Tuning a nanobody against a SEC-C motif-containing protein

The starting design is a 115-residue nanobody with no dependable placement on its target, a SEC-C motif-containing protein from Actinomycetes (possibly just one domain of it). All structures here are computed rather than measured, and each outcome reflects how a prediction model scores the interface.

Target: MHRGEETAETAVRLMRSRFSAFAVEDEAYLLATWHPATRPERIGFDDGTRWTRLEVVRTEGGGPEDDRGLVEFRAHYLAGTEPGEMHEVSRFVRHDGRWVYVRGKVS

Starting nanobody: QVQLVESGGALVQPGGSLRLSCAASGFFPSVLFVRWYRQAPGKEREWVAGMVVRTGSTSYEDSVKGRFTISRDDARNTVYLQMNSLKPEDTAVYYCNVSNMISYWGQGTQVTVSS

Backbone model:
Amino acid sequence: MHRGEETAETAVRLMRSRFSAFAVEDEAYLLATWHPATRPERIGFDDGTRWTRLEVVRTEGGGPEDDRGLVEFRAHYLAGTEPGEMHEVSRFVRHDGRWVYVRGKVS
Amino acid sequence: QVQLVESGGALVQPGGSLRLSCAASGFFPSVLFVRWYRQAPGKEREWVAGMVVRTGSTSYEDSVKGRFTISRDDARNTVYLQMNSLKPEDTAVYYCNVSNMISYWGQGTQVTVSS
């Protein structure tokens, strides 16, 4: 993707954009915003799950002046007609001047 | 990089038992769902069993209910499929699948049930 001048200013903004990208299965955007050391070669999307809403619970760092950030969130989904939620703490860092996703811990 | 590795597949007689394992290289990824699939020669891959990690709730394809049990060892971060009363129809490559927003697959382990 060639949109280098439109990058997330904060880790939270990156996370929200990535959540939207998961919802529309935008593989290219997800891979482009993933730290190379943890990035998968391909993304397998789970067609049985529809991601519906993102709730940010708290953050640590991740601001415009930071180079690391943690974002704790609840991602709501439907599995068929059954609602559920994923609770995760995601780690973000600056890599070559841009916020990228590193990894998450689901609880 | 996360790589899932299944193990425990073998040649076994009808009526026998096997225990399949699924682990990650390094650490097991944080996931919502764990599933086992199988693919017999010339057939489509089919779902066999599933577990919701947070609640421990399990579900099974009709032909394996009562014979197969999916489980997870939290201490080892390993997923198992216990297969009892094996039949020739259970012959397949068995695949571990784990997912959250991303789905991860293993390479498979061969189970052969034959006299």

Residues are numbered sequentially along each chain, without an antibody numbering scheme. Each variant is built from the baseline, the best design so far, and compared with it.

1. What happens with two tyrosines, F27Y in CDR1 and R54Y in CDR2? The variant is predicted to impair binding. Tyrosine offers both a ring and a hydroxyl, but the nanobody finds no settled position before or after, so there are no contacts to explain the decline.

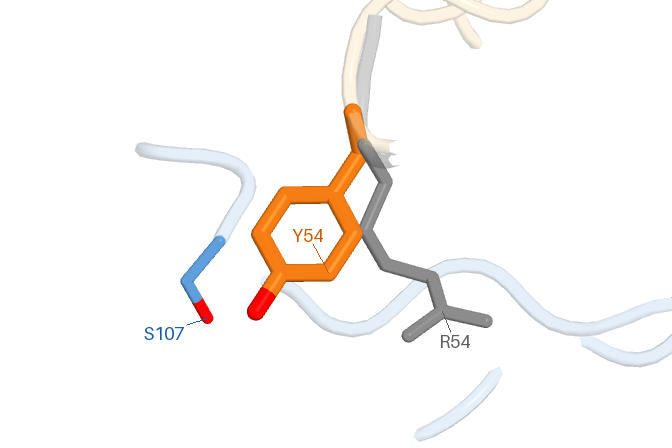
R54Y near target Ser107, with the old side chain gray, the new one orange and target residues blue, as in all the close-ups. These views use one predicted model apiece and draw its polar contacts as dashes; only those that persist from model to model count as bonds in the text.

2. How do F33Y in CDR1, R54K in CDR2 and S103N in CDR3 fare together? By the score, this variant is inferior. These mild changes add a hydroxyl, keep a positive charge and enlarge a polar side chain. Placement stays uncertain, leaving the cause unknown and the starting design as the baseline.

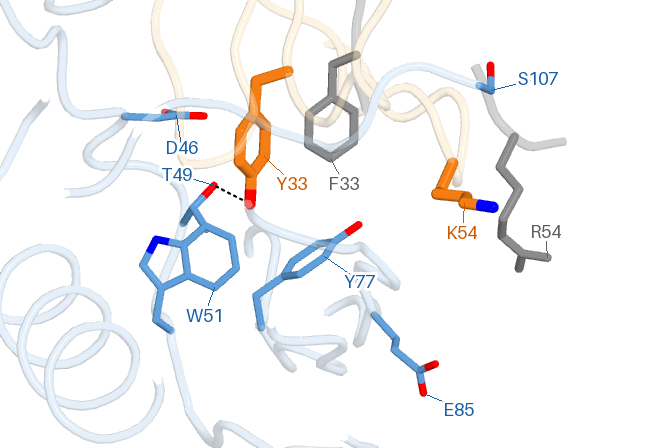
F33Y and R54K with target Asp46, Thr49, Trp51, Tyr77, Glu85 and Ser107.

3. And R54K paired with M101F in CDR3? The pair is predicted to improve binding, and both substitutions carry forward. The nanobody now docks clearly, with its Phe101 in a pocket formed by the target's helical Met15, Phe19 and Phe22 and strand residues Trp51, Phe73, Ala75 and Met86. Binder Lys54 only grazes target Ser107. A rigid ring suits such aromatic walls and is the likelier cause, though the two changes arrive together.

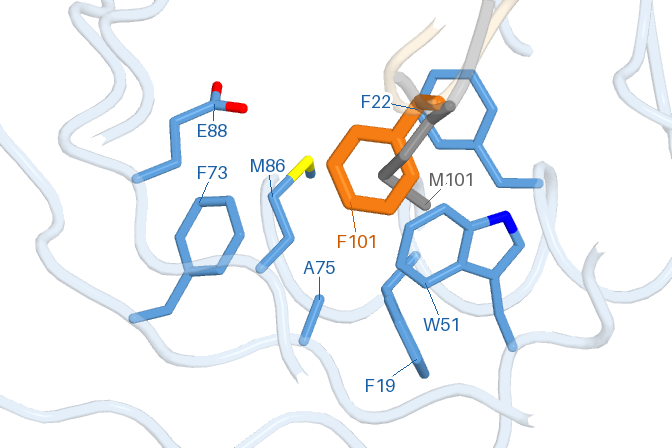
M101F with target Phe19, Phe22, Trp51, Phe73, Ala75 and Met86.

4. What do the neighboring CDR3 substitutions N100H and F101Y do? The model rates the variant much less likely to bind. Binder Asn100 lies against target Met86 in the baseline, and Phe101 fills the pocket, but the variant has no reliable placement. Burying a hydroxyl among hydrophobic walls may be costly, or the histidine may crowd its surroundings.

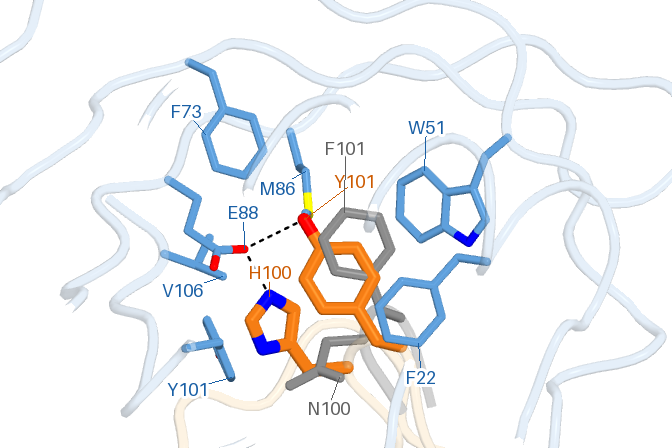
F101Y and N100H with target Phe22, Trp51, Phe73, Met86 and Glu88.

5. What about S30V and L32T in CDR1, with N100V in CDR3? They are predicted to destabilize the complex greatly, and the docking becomes uncertain. In the baseline, binder Ser30 touches target Lys105 and Val106 and hydrogen-bonds to the latter's backbone, while Leu32 rests on target Tyr77 and Met86. Valine has no hydroxyl, and all three replacements branch close to the backbone, which may hinder the loops.

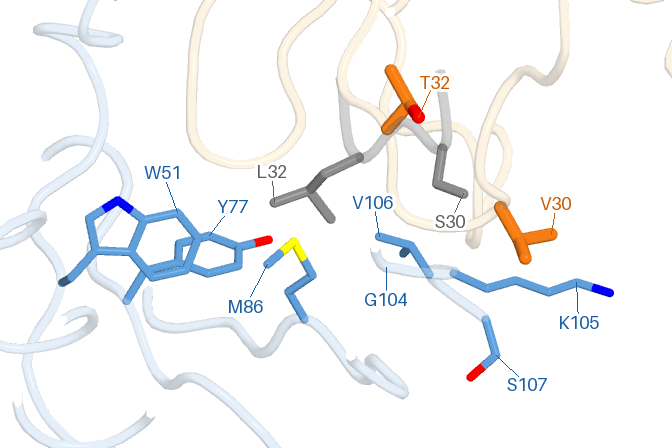
S30V and L32T, laid onto the earlier design's pose, with target Tyr77, Met86, Lys105 and Val106.

6. How does the complex respond to S30D and V31I in CDR1, plus S99R in CDR3? Binding is predicted to suffer badly. The baseline's Ser99 hydrogen-bonds to target Asp46, and its Ser30 and Val31 meet target Val106, the valine only lightly. Arginine could in principle pair with Asp46, yet no clear arrangement emerges. Its bulk, or the new charge at binder position 30, may be responsible.

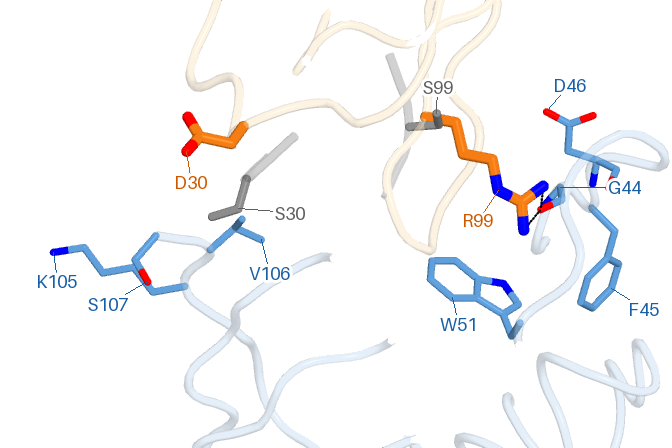
S99R and S30D with target Gly44, Phe45, Asp46, Lys105 and Val106.

7. Where do L32Q and F101E lead? This variant is far inferior by the score. Two hydrophobic binder residues, one against target Tyr77 and Met86 and one in the pocket, turn polar, and the model can no longer place the nanobody. Glutamate is the stronger suspect, since burying a charge among aromatic rings is expensive.

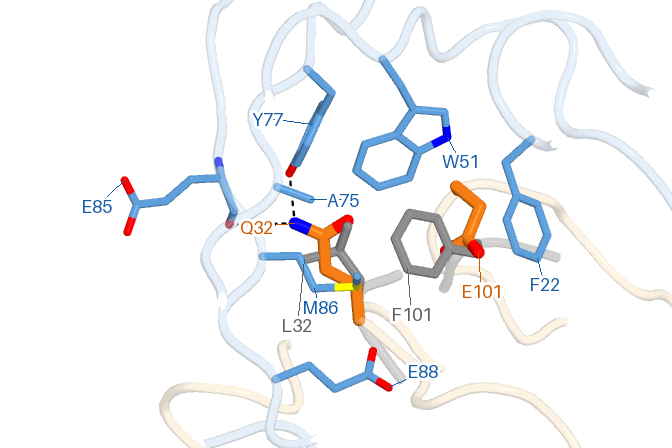
F101E and L32Q with target Phe22, Trp51, Ala75, Tyr77 and Met86.

8. What is the effect of S30F and S103H? By the model, the nanobody is far less likely to bind. Its Ser30 bonds to the backbone of target Val106 in the baseline, and its Ser103 makes a backbone-to-backbone hydrogen bond with target Gly44. With rings at both sites the docking is unresolved, perhaps because such close approaches need small side chains.

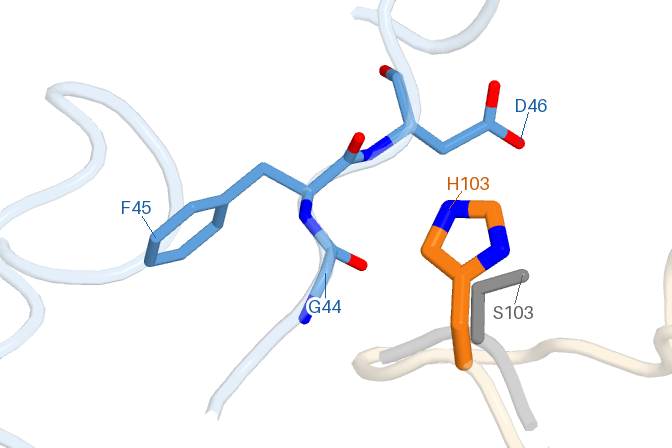
S103H with target Gly44, Phe45 and Asp46.

9. What does F101V do on its own? It is predicted to impair binding severely, and the nanobody loses its defined position. As a lone substitution, it shows that the modelled complex depends on binder residue 101. Valine is hydrophobic but probably too short to span the pocket from target Phe22 to Met86.

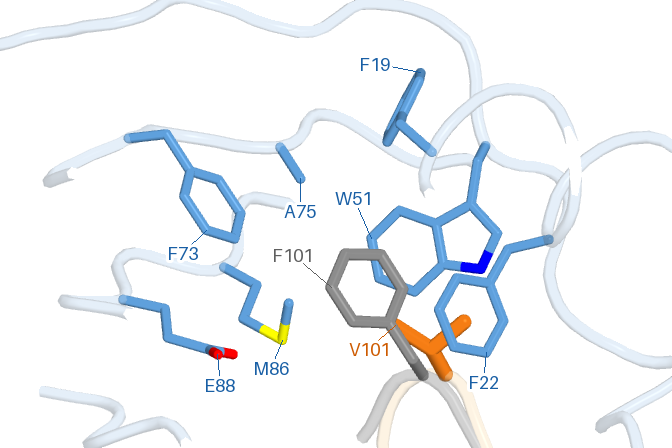
F101V with target Phe19, Phe22, Trp51, Phe73, Ala75 and Met86.

10. How about F33D with F101L? The score puts this variant far below the baseline. The binder gives up the ring that leans on target Tyr77 as well as the ring in the pocket, and no trustworthy docking remains. Either a charge beside Tyr77 or a less complete pocket filling could account for this.

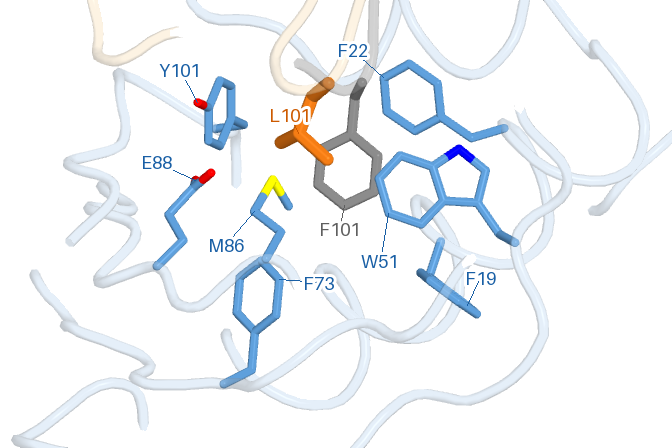
F101L with target Phe19, Phe22, Trp51, Phe73 and Met86.

11. What comes of combining L32W, K54P and F101Y? The complex is predicted to be strongly destabilized, with no settled geometry. Tryptophan adds bulk where binder Leu32 meets target Tyr77 and Met86, proline constrains CDR2 near target Ser107, and tyrosine brings a hydroxyl to the pocket residue. Their effects cannot be separated.

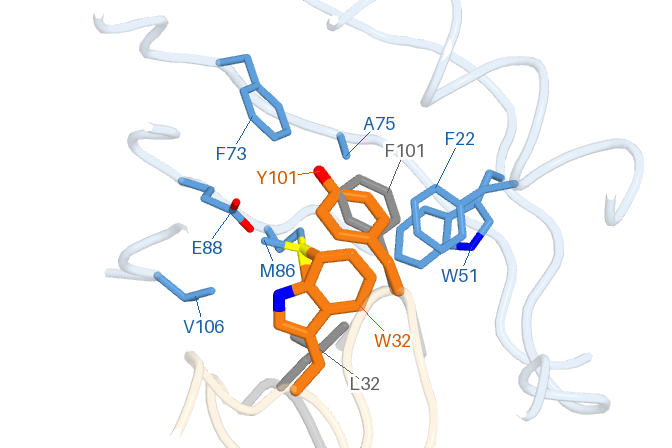
F101Y and L32W with target Phe22, Trp51, Phe73, Met86 and Val106.

12. How does I102Y, in CDR3, perform alone? The model judges binding much less likely. Binder Ile102 nestles against target Phe22, Trp34 and Ile43, whereas the tyrosine variant cannot be placed reliably. This second hydrophobic patch seems to suit a compact side chain better than a long ring with a polar tip.

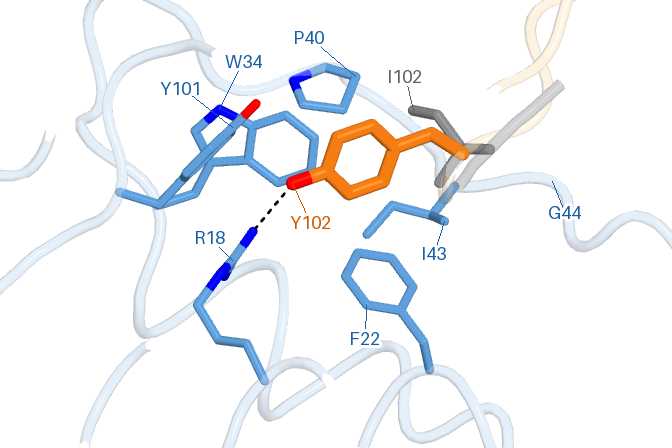
I102Y with target Phe22, Trp34, Pro40, Ile43 and Gly44.

13. What follows from F33Y, N100S and F101Y? A large loss in binding is predicted. The baseline's contacts with target Tyr77, Met86 and the pocket give way to an uncertain placement. Every variant with tyrosine at binder position 101 has now done this, which suggests the hydroxyl fits poorly, although it never appears alone.

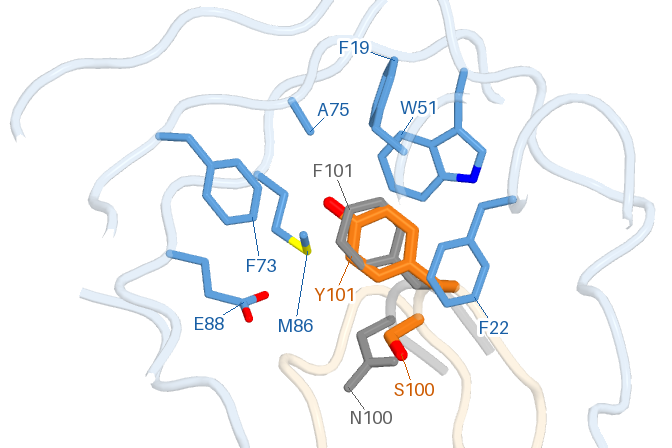
F101Y and N100S with target Phe19, Phe22, Trp51, Phe73 and Met86.

14. How do S30D, K54Q and F101M compare with the baseline? They are far inferior by the score. The binder regains its original methionine and, like the starting design, lacks a clear docking. Losing the pocket ring is a plausible cause, but the contacts of binder Ser30 with target Val106 and of Lys54 with target Ser107 are also in play.

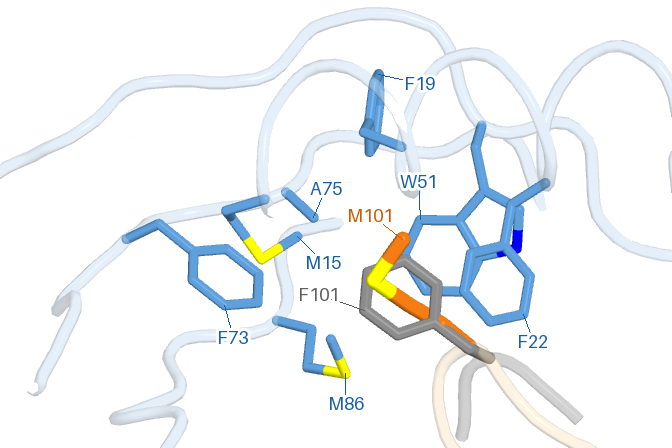
F101M with target Met15, Phe19, Phe22, Trp51, Phe73, Ala75 and Met86.

15. What does removing one hydroxyl with S99A do? It is predicted to stabilize the complex, and it joins the baseline. Binder Ser99's hydrogen bond to target Asp46 becomes a simple packing contact from alanine, while binder Ser103 gains a hydrogen bond to Asp46. The aspartate thus keeps a partner, possibly in a better geometry.

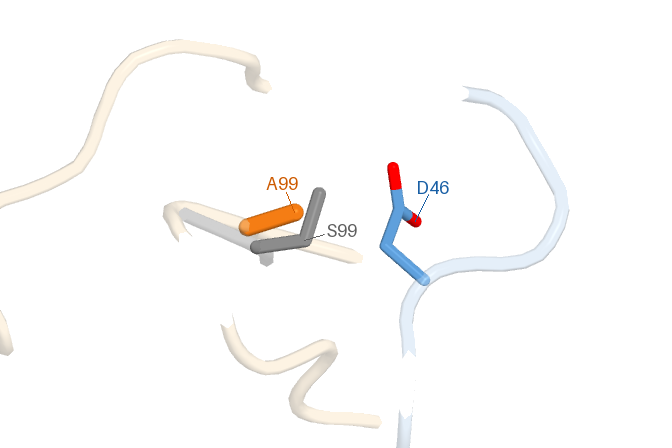
S99A with target Asp46.

16. And R35H in CDR1 with S103R in CDR3? These are predicted to impair binding heavily, leaving the placement unresolved. In the baseline, binder Arg35 forms a salt bridge with target Asp46, and Ser103 bonds to both Asp46 and the Gly44 backbone. Histidine is shorter and mostly neutral, and an arginine at 103 may be too bulky to take over its role.

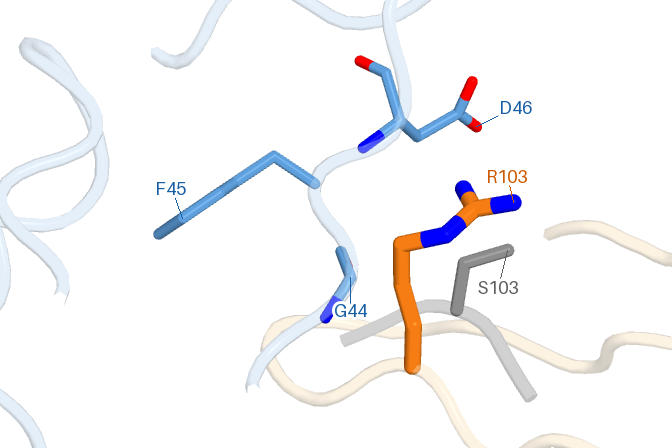
S103R with target Gly44, Phe45 and Asp46.

17. What results from P29D and L32N in CDR1, with N100G in CDR3? By the model, this variant is more likely to bind, and all three substitutions carry forward. Binder Pro29 had no lasting contact, but Asp29 hydrogen-bonds to target Tyr101 and the Gly104 backbone. Binder Asn32 still touches target Met86 and now hydrogen-bonds to Tyr77, while Gly100 only brushes target Asp46, Trp51 and Met86. Nearby, binder Ser30 trades its bond to target Val106 for one to Glu88, Phe27 meets target Arg103, and Arg35 bonds to target Thr49 as Phe33 leaves it. Better polar pairing may explain the gain, but no single substitution can claim it.

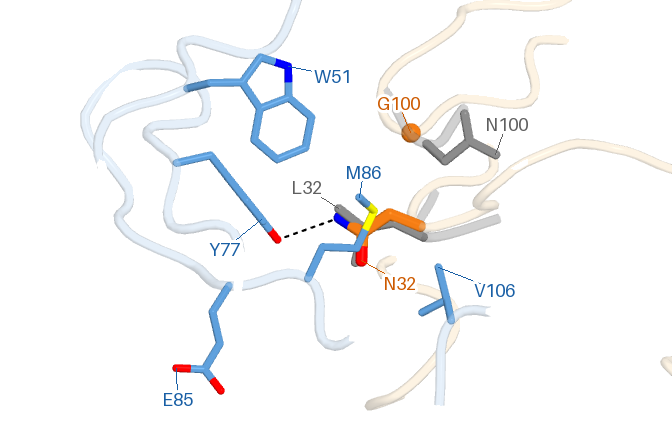
L32N and N100G with target Trp51, Tyr77, Glu85, Met86 and Val106.

18. How does F101L fare alone on this baseline? It is predicted to destabilize the complex sharply. The nanobody stays docked, and its leucine touches target Phe19, Phe22, Trp51, Phe73 and Met86, but misses Met15 and Ala75. Binder Asp29 also swaps its bonds to target Tyr101 and Gly104 for a backbone bond with Val106. Leucine apparently fills the pocket less fully than a ring.

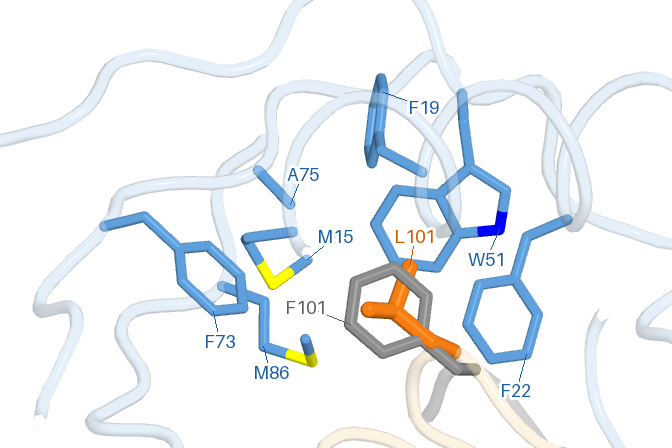
F101L with target Met15, Phe19, Phe22, Trp51, Phe73, Ala75 and Met86.

19. What about F28L and V34A in CDR1, with T55D in CDR2? The variant is about level by the score, so the baseline stays. None of these binder positions holds a lasting target contact before or after. Binder Asp29 again moves from target Tyr101 and Gly104 toward Val106, here at no evident cost, which suggests that the previous variant's loss comes mainly from the pocket.

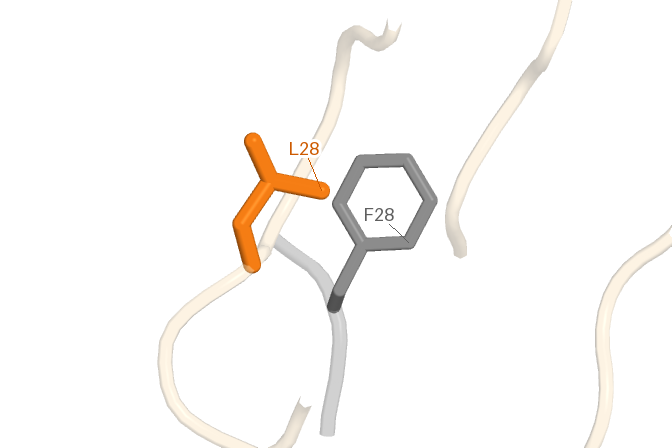
F28L, with no target residue near enough to be drawn.

The best design is variant 17, which carries P29D, L32N, R54K, S99A, N100G and M101F. It has a confidently modelled interface and is far superior to the start by the score.

Final nanobody: QVQLVESGGALVQPGGSLRLSCAASGFFDSVNFVRWYRQAPGKEREWVAGMVVKTGSTSYEDSVKGRFTISRDDARNTVYLQMNSLKPEDTAVYYCNVAGFISYWGQGTQVTVSS

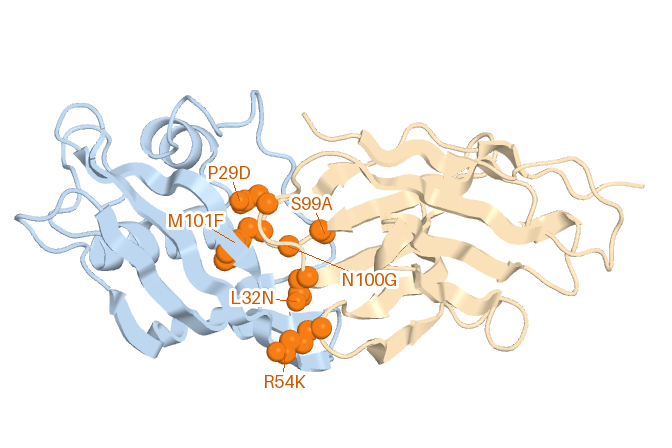
The final complex, with the target pale blue, the binder pale orange and the side chains that differ from the start as orange spheres.

Above all, the predictions favor phenylalanine at binder position 101, filling the pocket of target Met15, Phe19, Phe22, Trp51, Phe73, Ala75 and Met86. Valine and leucine each fall far short there, as do combinations containing tyrosine, methionine or glutamate. Next door, they favor a compact isoleucine over tyrosine at binder position 102, against target Trp34.

Around target Asp46, the favored design has a salt bridge from binder Arg35 and small residues at 99 and 103, with alanine preferred to serine at 99 and Ser103 bonding through its backbone to target Gly44. In CDR1 it offers short polar side chains: Asp29 for target Tyr101 and Gly104, Ser30 for target Glu88 and Asn32 for target Tyr77. Binder Phe33 also rests on Tyr77, Phe27 on target Arg103, and Lys54 reaches target Ser107. Asp29 and Asn32 are supported only as a set with Gly100.

The predictions argue against burying polar groups in the pocket or shrinking its ring. More tentatively, since these changes come only in combinations, they discourage larger side chains at binder positions 30, 99 and 103 and the loss of Arg35.